# A minibinder against a DprA winged helix domain-containing protein

The surface we are looking at, on a DprA winged helix domain-containing protein, is built from short helices and loops. Prolines, aromatic rings and aliphatic side chains form its middle, with charged residues around the border. A helical minibinder of 73 residues covers it, mainly with its second helix.

Target sequence: MNRDDTYLLLWYINGIGYKTIKKLEEYLEGNIENIWEAEKCDIYKIPNISSKIKESIVQYRGLSYLDEIKGKLKEKDIKYITLNDCRYPNKLKNIYDPPYVIFVKGNESIIDDFSIAMVGSRKASGYGTWCAKKISEELSNIGINIVSGLALGIDYYSHVGALKGKSNTIGVLGSSIDKPYPKENIKLIDEIVRSGGAIISEYPLGLGAKPAYFPMRNRIISAISDGVLVVEAAQKSGALITVDYALEHGKNVFAVPGNINSFMSSGCNKIIKEGAKMVTSIEDILQEYNIEIDSNINEDNILSLENDECTVTNILKKYGSLHVDLISSYTNINIKDILGILNILEIKGIVMDLGNKIYTINT

Starting binder: MELTEEQFEEFLEVALELYKLEFSDDDDDDLEDIADLFAQYERLLRKYGLEDLVDPEDMIEFMKKILEEYKKR

Predicted complex (target, then binder):
Amino acid sequence: MNRDDTYLLLWYINGIGYKTIKKLEEYLEGNIENIWEAEKCDIYKIPNISSKIKESIVQYRGLSYLDEIKGKLKEKDIKYITLNDCRYPNKLKNIYDPPYVIFVKGNESIIDDFSIAMVGSRKASGYGTWCAKKISEELSNIGINIVSGLALGIDYYSHVGALKGKSNTIGVLGSSIDKPYPKENIKLIDEIVRSGGAIISEYPLGLGAKPAYFPMRNRIISAISDGVLVVEAAQKSGALITVDYALEHGKNVFAVPGNINSFMSSGCNKIIKEGAKMVTSIEDILQEYNIEIDSNINEDNILSLENDECTVTNILKKYGSLHVDLISSYTNINIKDILGILNILEIKGIVMDLGNKIYTINT
Amino acid sequence: MELTEEQFEEFLEVALELYKLEFSDDDDDDLEDIADLFAQYERLLRKYGLEDLVDPEDMIEFMKKILEEYKKR
């Protein structure tokens, strides 16, 4: 029995969370798989675990139950990723209490990509709605993924704005994926998956939303993002728990300011006074990550060629057309930078994309 | 209880609001309003160094202790 199967089966047992699996690993000296062959009496000797949980472990450690779990996940097109899996998001692995299993519908490969979480009130004002849509669309248009919780209000409009942009959005649920909440957002979930995004939950299938799951889910929102933007929140808003997680996780905290008489902005104004960076445009976010305007299509003087742009242009003039790997090799510029340079040159009309990562000079 | 009077009153305020939602409009309460109060309670636990109690069962148990102490007063 392998480690991934062991984590999945244990995670499905009611009452088993991060702390319990950690205790089991310590007792089994890192060989959690041995739980399958352990004598019943040895399981009952495990310290600091309730007898109810021990009984459940003995009852549910069979292969037929595991096959049923995997069958239901496959039927619903839901992937599971354990803490031991190489696909497990690196940003999530590093928190204090990472879930041992996450469930994903859609594209799991984007979860570690650079992203900004957008959070706030579920009773958003017209201004909050506008900010959420505007900022998320602008961030998405420059290749930044948007993470949010699929709640009403700020979460909803942050996802909607991101879907209008060029990048992806990731939703993190406070319920199992087969029982999403709120039901009003089921269509949005489908749009996120169809667009190449992902839906994440730590909850086994069949677990509907519970009030306590929502604050717990917010640690995942913080963990998989590179920063957290609070768009609109009152001082007592539950959305501010995500700020606490962001500080714990060493993530930047941003907030949209509001009028001093705006109740729905009082939490944002407070955290700005406490050190969160005030955001009035996406440049305030980008500066914290040294993200430059490499894909700047709005500046009149981008028609002047940078040194690297001249180098790439001259290589293409010399050879006519080249695959990006050859451009990288001939210029000694790494592939990530070459792709950015080629995008700029294409916007300038100097090169043309021929497909299959082959570029040519546009004469 | 190990709480100061000010700490106790903060926990009590949230616990009473949760109690009102559970019993005032029976089954009409918005799940998300209750979730906001749970988040507020967790933030208080973190503020006062009680992070060990943030698990939902521990939070509910602590909340019950606050309400029991209130009834005695």

All the structures are computed, and every effect on binding is a model's judgment of the interface, with nothing measured. Each mutant is built on the current lead, the best design so far, and compared with it.

## The Lys19 edge and the Pro211 patch

We begin with D55E, in a binder loop where Asp55 forms a salt bridge with the target's Lys19. Predicted affinity is about the same, so we keep the starting design. The longer glutamate rests against Lys19 and hydrogen bonds to the target backbone there and at Tyr18, apparently an even trade.

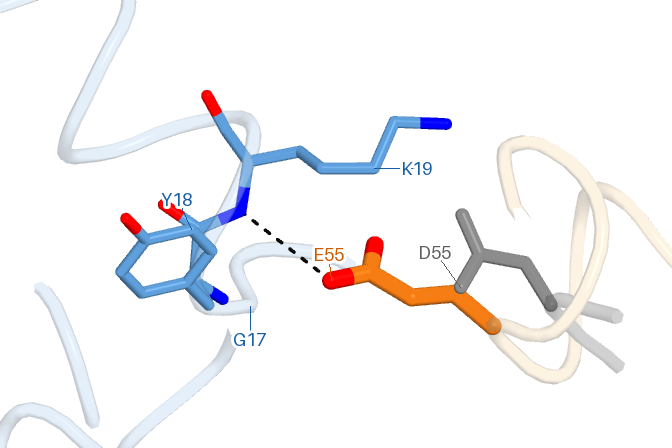
D55E beside target Tyr18 and Lys19, with the old side chain gray, the new one orange and target residues blue, as in all close-ups. Throughout, dashed lines are the polar contacts of just the one model drawn; the text counts only contacts that most of the models share.

On the second helix, F38Y adds a hydroxyl to a ring that lies against target Pro211 and Ala212. The score hardly moves, and Phe38 stays. Tyrosine keeps Ala212 but leaves Pro211, while binder Ala39 loses target Pro215, so this packing seems to have some give.

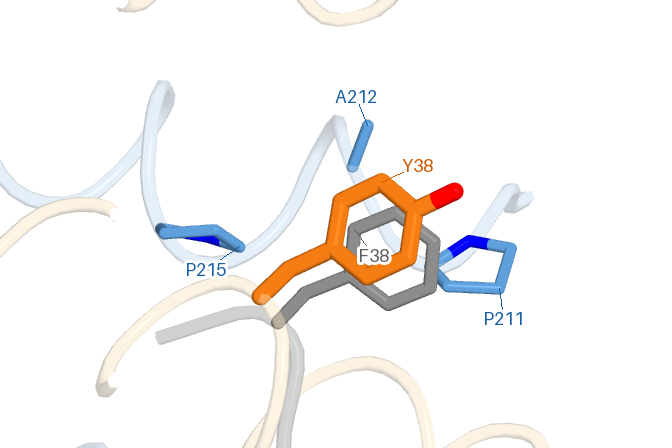
F38Y with target Pro211, Ala212 and Pro215.

## Along the second helix

Now we combine L31F, R43P and R46E. Binder Leu31 nestles among target Tyr181, Ala209, Lys210, Pro211 and Phe214. Arg43 lies across target Leu240 and Ile241 and pairs with Asp244, while Arg46 hydrogen bonds to Tyr245 and pairs with Glu248. The predicted loss is large, and the model cannot place this mutant reliably. Proline may disrupt the helix and glutamate may repel Glu248, but we cannot separate the causes.

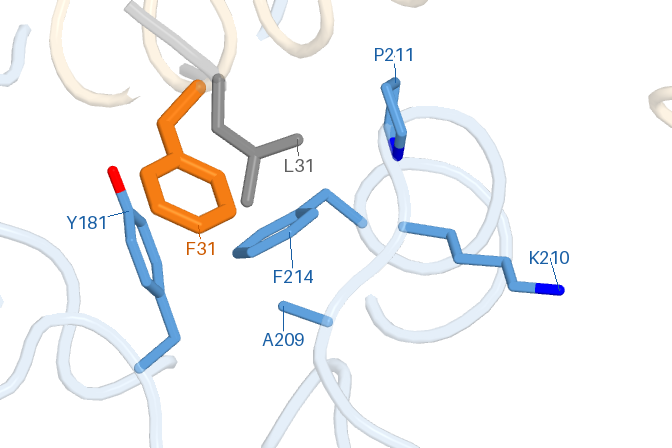
L31F overlaid on the current lead's pose, with target Tyr181, Pro211 and Phe214.

A35L enlarges an alanine that sits against target Pro211 and Phe214. Predicted affinity is far lower, with no trustworthy bound arrangement. Perhaps the helix approaches too closely here to accommodate leucine.

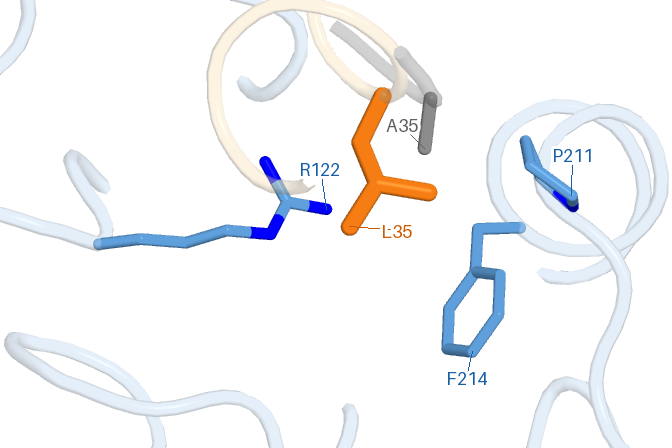
A35L with target Arg122, Pro211 and Phe214.

D36N removes the charge from an aspartate paired with the target's Arg122. This mutant is inferior by the score. Asparagine hydrogen bonds to the backbone of target Gly238 instead, which probably does not repay the lost attraction.

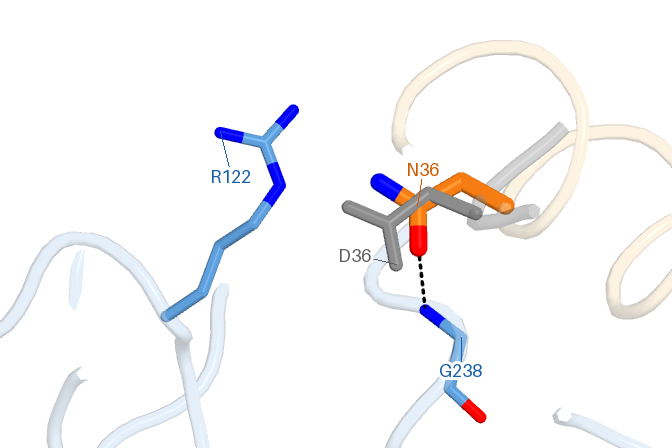
D36N with target Arg122 and Gly238.

Binder Asp33 also forms a salt bridge with Arg122, and D33E lengthens it. Predicted affinity is essentially unchanged, and the current lead stands. Glutamate only grazes Arg122, suggesting that this particular bridge matters little.

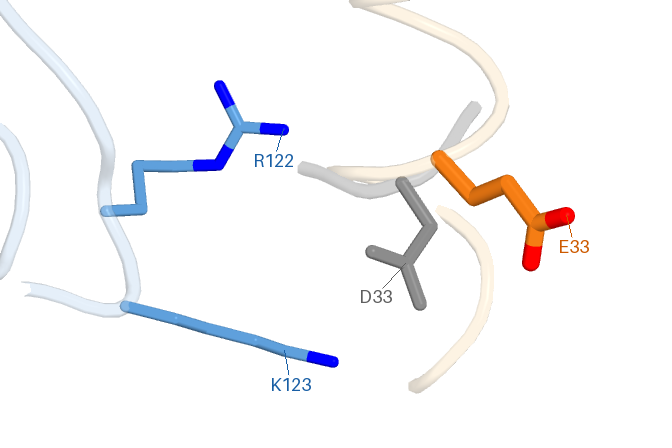
D33E near target Arg122 and Lys123.

With L31E, R43N and R46L, we again replace the leucine by target Pro211 and the arginines that reach Asp244 and Glu248. The result is a large predicted loss and no dependable pose. Charge in a largely nonpolar patch and the removal of the salt bridges are both plausible causes.

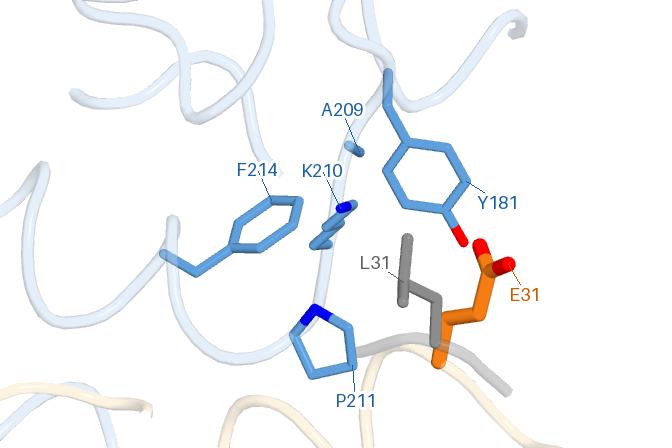
L31E superimposed on the current lead's pose, with target Tyr181, Pro211 and Phe214.

R43F alone puts a ring in place of the arginine spanning target Leu240, Ile241 and Asp244. Predicted affinity is lower. Phenylalanine touches only Asp244, whose charge it cannot complement, and binder Ala39 loses Ile241. Arginine likely fits because its stem covers nonpolar surface while its tip meets the acid.

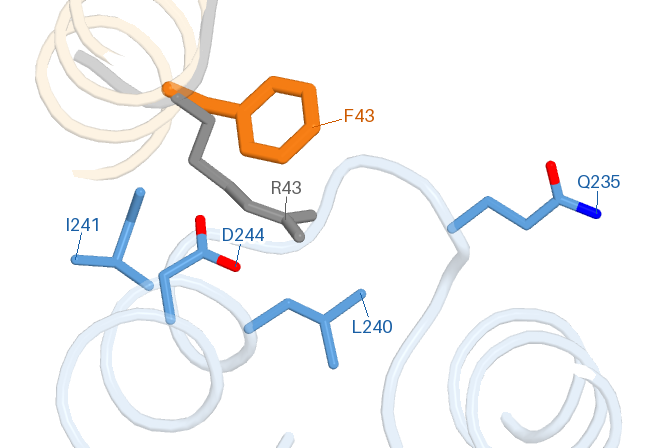
R43F with target Leu240, Ile241 and Asp244.

L31R isolates the leucine that runs from target Tyr181 to Phe214. Here we get a predicted loss. Arginine retains Tyr181 and Pro211 but gives up Ala209, Lys210 and Phe214, and binder Asp33 loses its bridge to Arg122. Positive charge may be unwelcome so near Lys210.

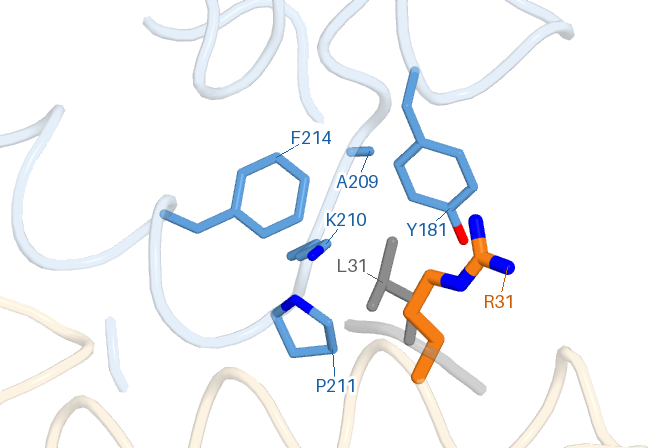
L31R with target Tyr181, Ala209, Lys210, Pro211 and Phe214.

Back at the alanine facing target Pro211 and Phe214, we try A35F. It is inferior by the score, though less severely than A35L. The ring keeps those partners and reaches Tyr181, and binder Pro56 picks up target Tyr213, but binder Leu31 loses Lys210, Pro211 and Phe214. Bulk seems to crowd the neighbors, although size cannot explain why leucine fares worse.

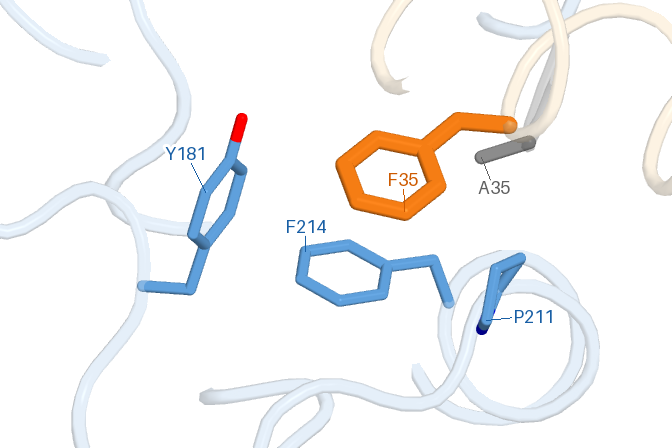
A35F with target Tyr181, Pro211 and Phe214.

## Around Lys236 and Ile241

On the binder's first helix, E13L replaces a glutamate paired with target Lys236. We see neither a predicted gain nor a loss, and keep Glu13. Leucine makes no lasting contact, so the bridge appears dispensable.

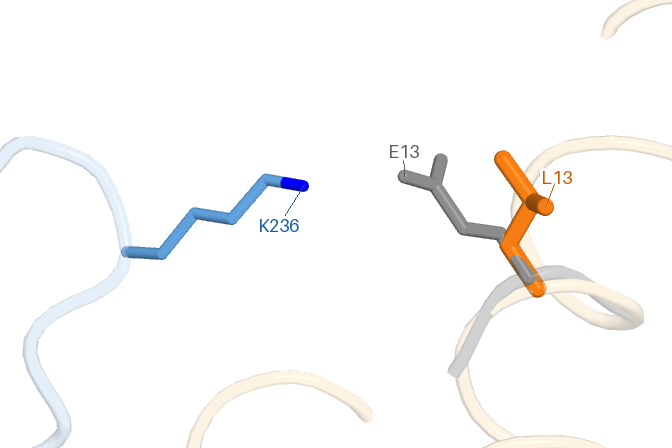
E13L near target Lys236.

E42A shortens a second-helix glutamate that leans on target Ile241 and hydrogen bonds to Tyr245. Predicted affinity is higher, and this becomes the current lead. Alanine merely brushes Ile241, while binder Leu31 loses Lys210 and Ala39 loses Ile241. Those contacts do not explain the gain. Possibly it helps to remove an acid from nonpolar surface near target Asp244, or alanine steadies the helix.

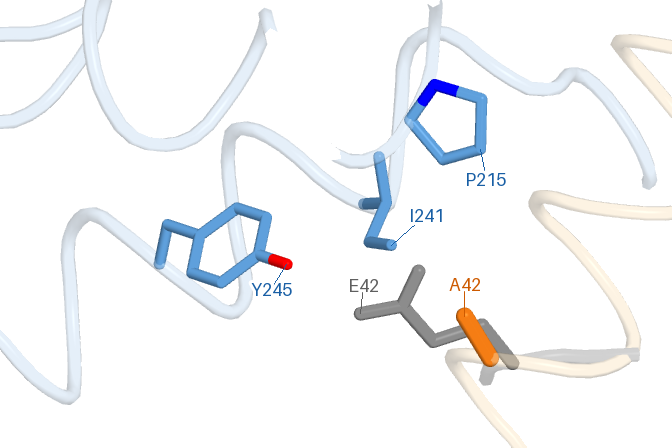
E42A with target Pro215, Ile241 and Tyr245.

E13H offers a different replacement for the glutamate paired with Lys236. The score is again level, and the substitution is not kept. Like leucine, histidine finds no stable partner on the target, which suggests a tolerant position.

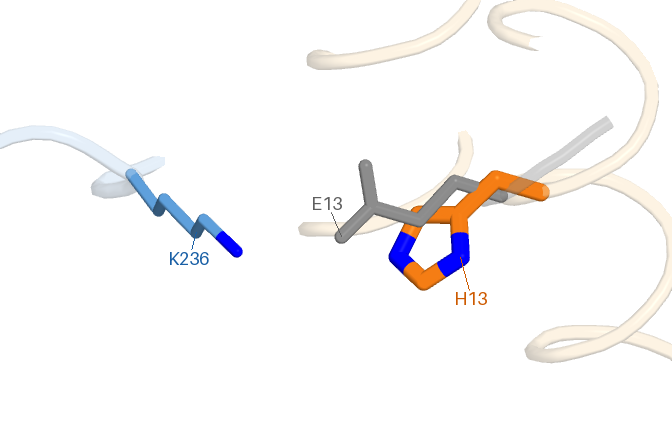
E13H near target Lys236.

A39M extends an alanine that touches target Pro215 and Gly238. This brings a predicted gain, and we carry it forward. Methionine keeps both and adds Phe214 and Ile241, its flexible chain probably filling space that alanine leaves empty. Elsewhere, the backbone of binder Asp28 hydrogen bonds to Tyr181, Glu32 reaches Leu152 and Asp33 pairs with Lys123, while Pro56 loses Met216.

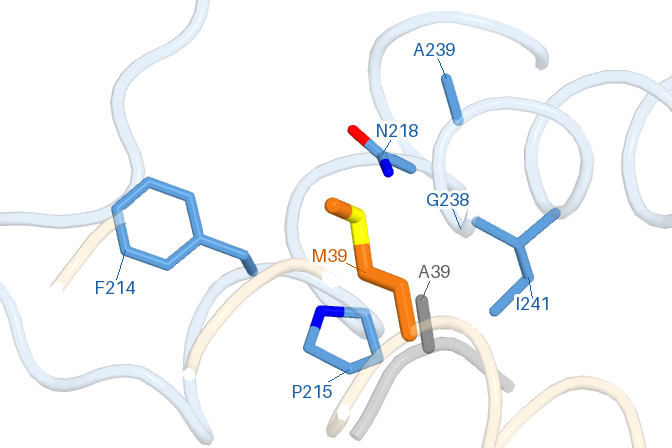
A39M with target Phe214, Pro215, Gly238 and Ile241.

## The Arg122 side and the flanks

Consider E32N, A42G and R46S together. Binder Glu32 pairs with target Arg122, hydrogen bonds to it through the backbone and touches Leu152 and Tyr181. Ala42 now rests on Pro215, and Arg46 covers Ile241 and Tyr245 while pairing with Glu248. This mutant is far inferior by the score, and its placement is uncertain. Salt bridges are removed at both ends of the helix and glycine may loosen it, so no single substitution takes the blame.

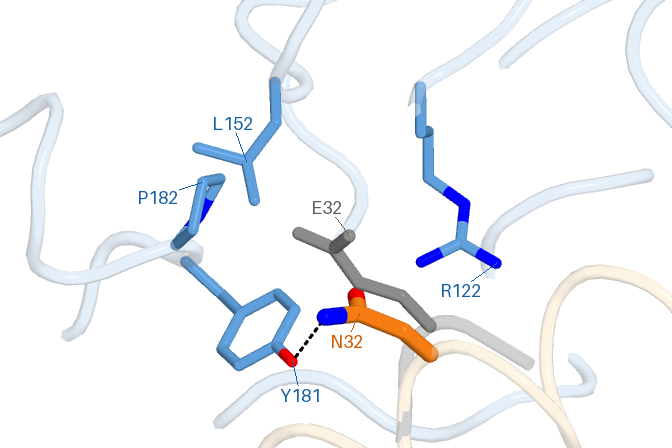
E32N with target Arg122, Leu152 and Tyr181.

Next come Q40R, E57M and D58N. Binder Gln40 lies against target Lys236 and hydrogen bonds to its backbone. On the fourth helix, Glu57 skims target Gly15 and Asp58 pairs with Lys19. Predicted affinity is lower. Arg40 preserves the glutamine's contacts, but Met57 and Asn58 hold none, and binder Met59 loses Pro215. Removing acids and adding a base near the target's lysines may be the collective cost.

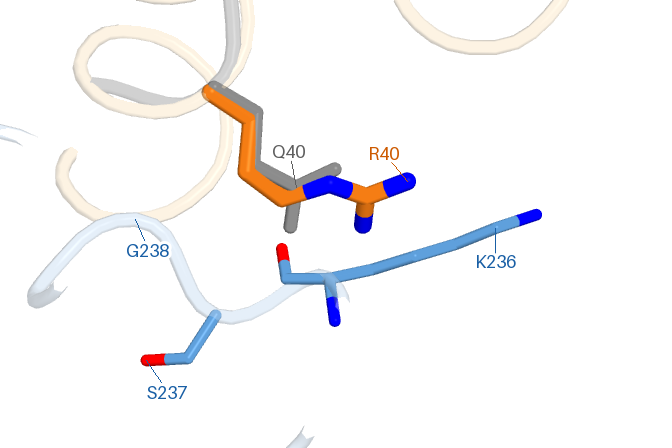
Q40R with target Lys236, Ser237 and Gly238.

L31M, E32D and I34M reshape the start of the second helix. Leu31 currently touches target Tyr181, Ala209 and Pro211, Glu32 engages Arg122, Leu152 and Tyr181, and Ile34 sits on Pro211. The mutant is superior by the score and becomes the current lead. Met31 recovers Lys210, Met34 stays on Pro211, and Asp32 keeps the Arg122 salt bridge while hydrogen bonding to Tyr181. Position 32 gives up Leu152 and its backbone bond, binder Asp28 loses its bond to Tyr181, and Asp33 its bridge to Arg122. The set may simply fit better with its chemistry preserved, but we cannot credit any one member.

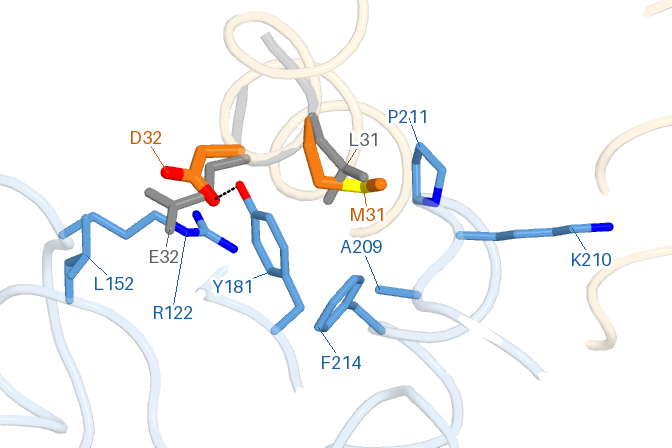
L31M and E32D with target Arg122, Tyr181, Lys210 and Pro211.

## What this surface asks for

That mutant is the best overall, carrying L31M, E32D, I34M, A39M and E42A. Its predicted affinity is far higher than the starting design's, and its interface is modelled with confidence.

Final binder: MELTEEQFEEFLEVALELYKLEFSDDDDDDMDDMADLFMQYARLLRKYGLEDLVDPEDMIEFMKKILEEYKKR

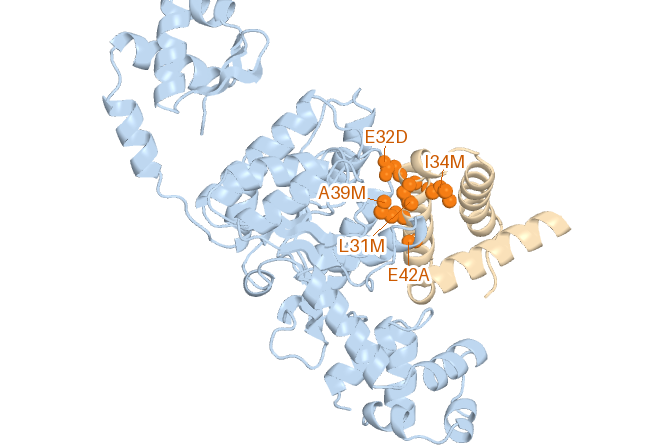
The final complex, with the target pale blue, the binder pale orange and the substituted side chains as orange spheres.

The predictions favor a helix with a nonpolar face over the target's Pro211, Phe214, Pro215 and Ile241. On the binder, that means leucine or methionine at 31, a nonpolar chain at 34, an aromatic ring at 38, methionine at 39, and alanine at 35 and 42.

They also favor complementary charges at the ends. Arg43 faces target Asp244 and Arg46 faces Glu248, while an acid at 32 meets Arg122. Aspartate is preferred to asparagine at 36, although in the final model it bonds to the Gly238 backbone rather than Arg122. Binder Asp58 pairs with Lys19, but like positions 32 and 46, it changes only alongside others, so its own contribution is uncertain. Positions 13, 33 and 55 tolerate the replacements tried.

The computed results argue against bulk at 35, charge at 31, the original glutamate at 42, and stripping away the charged residues that frame the nonpolar face.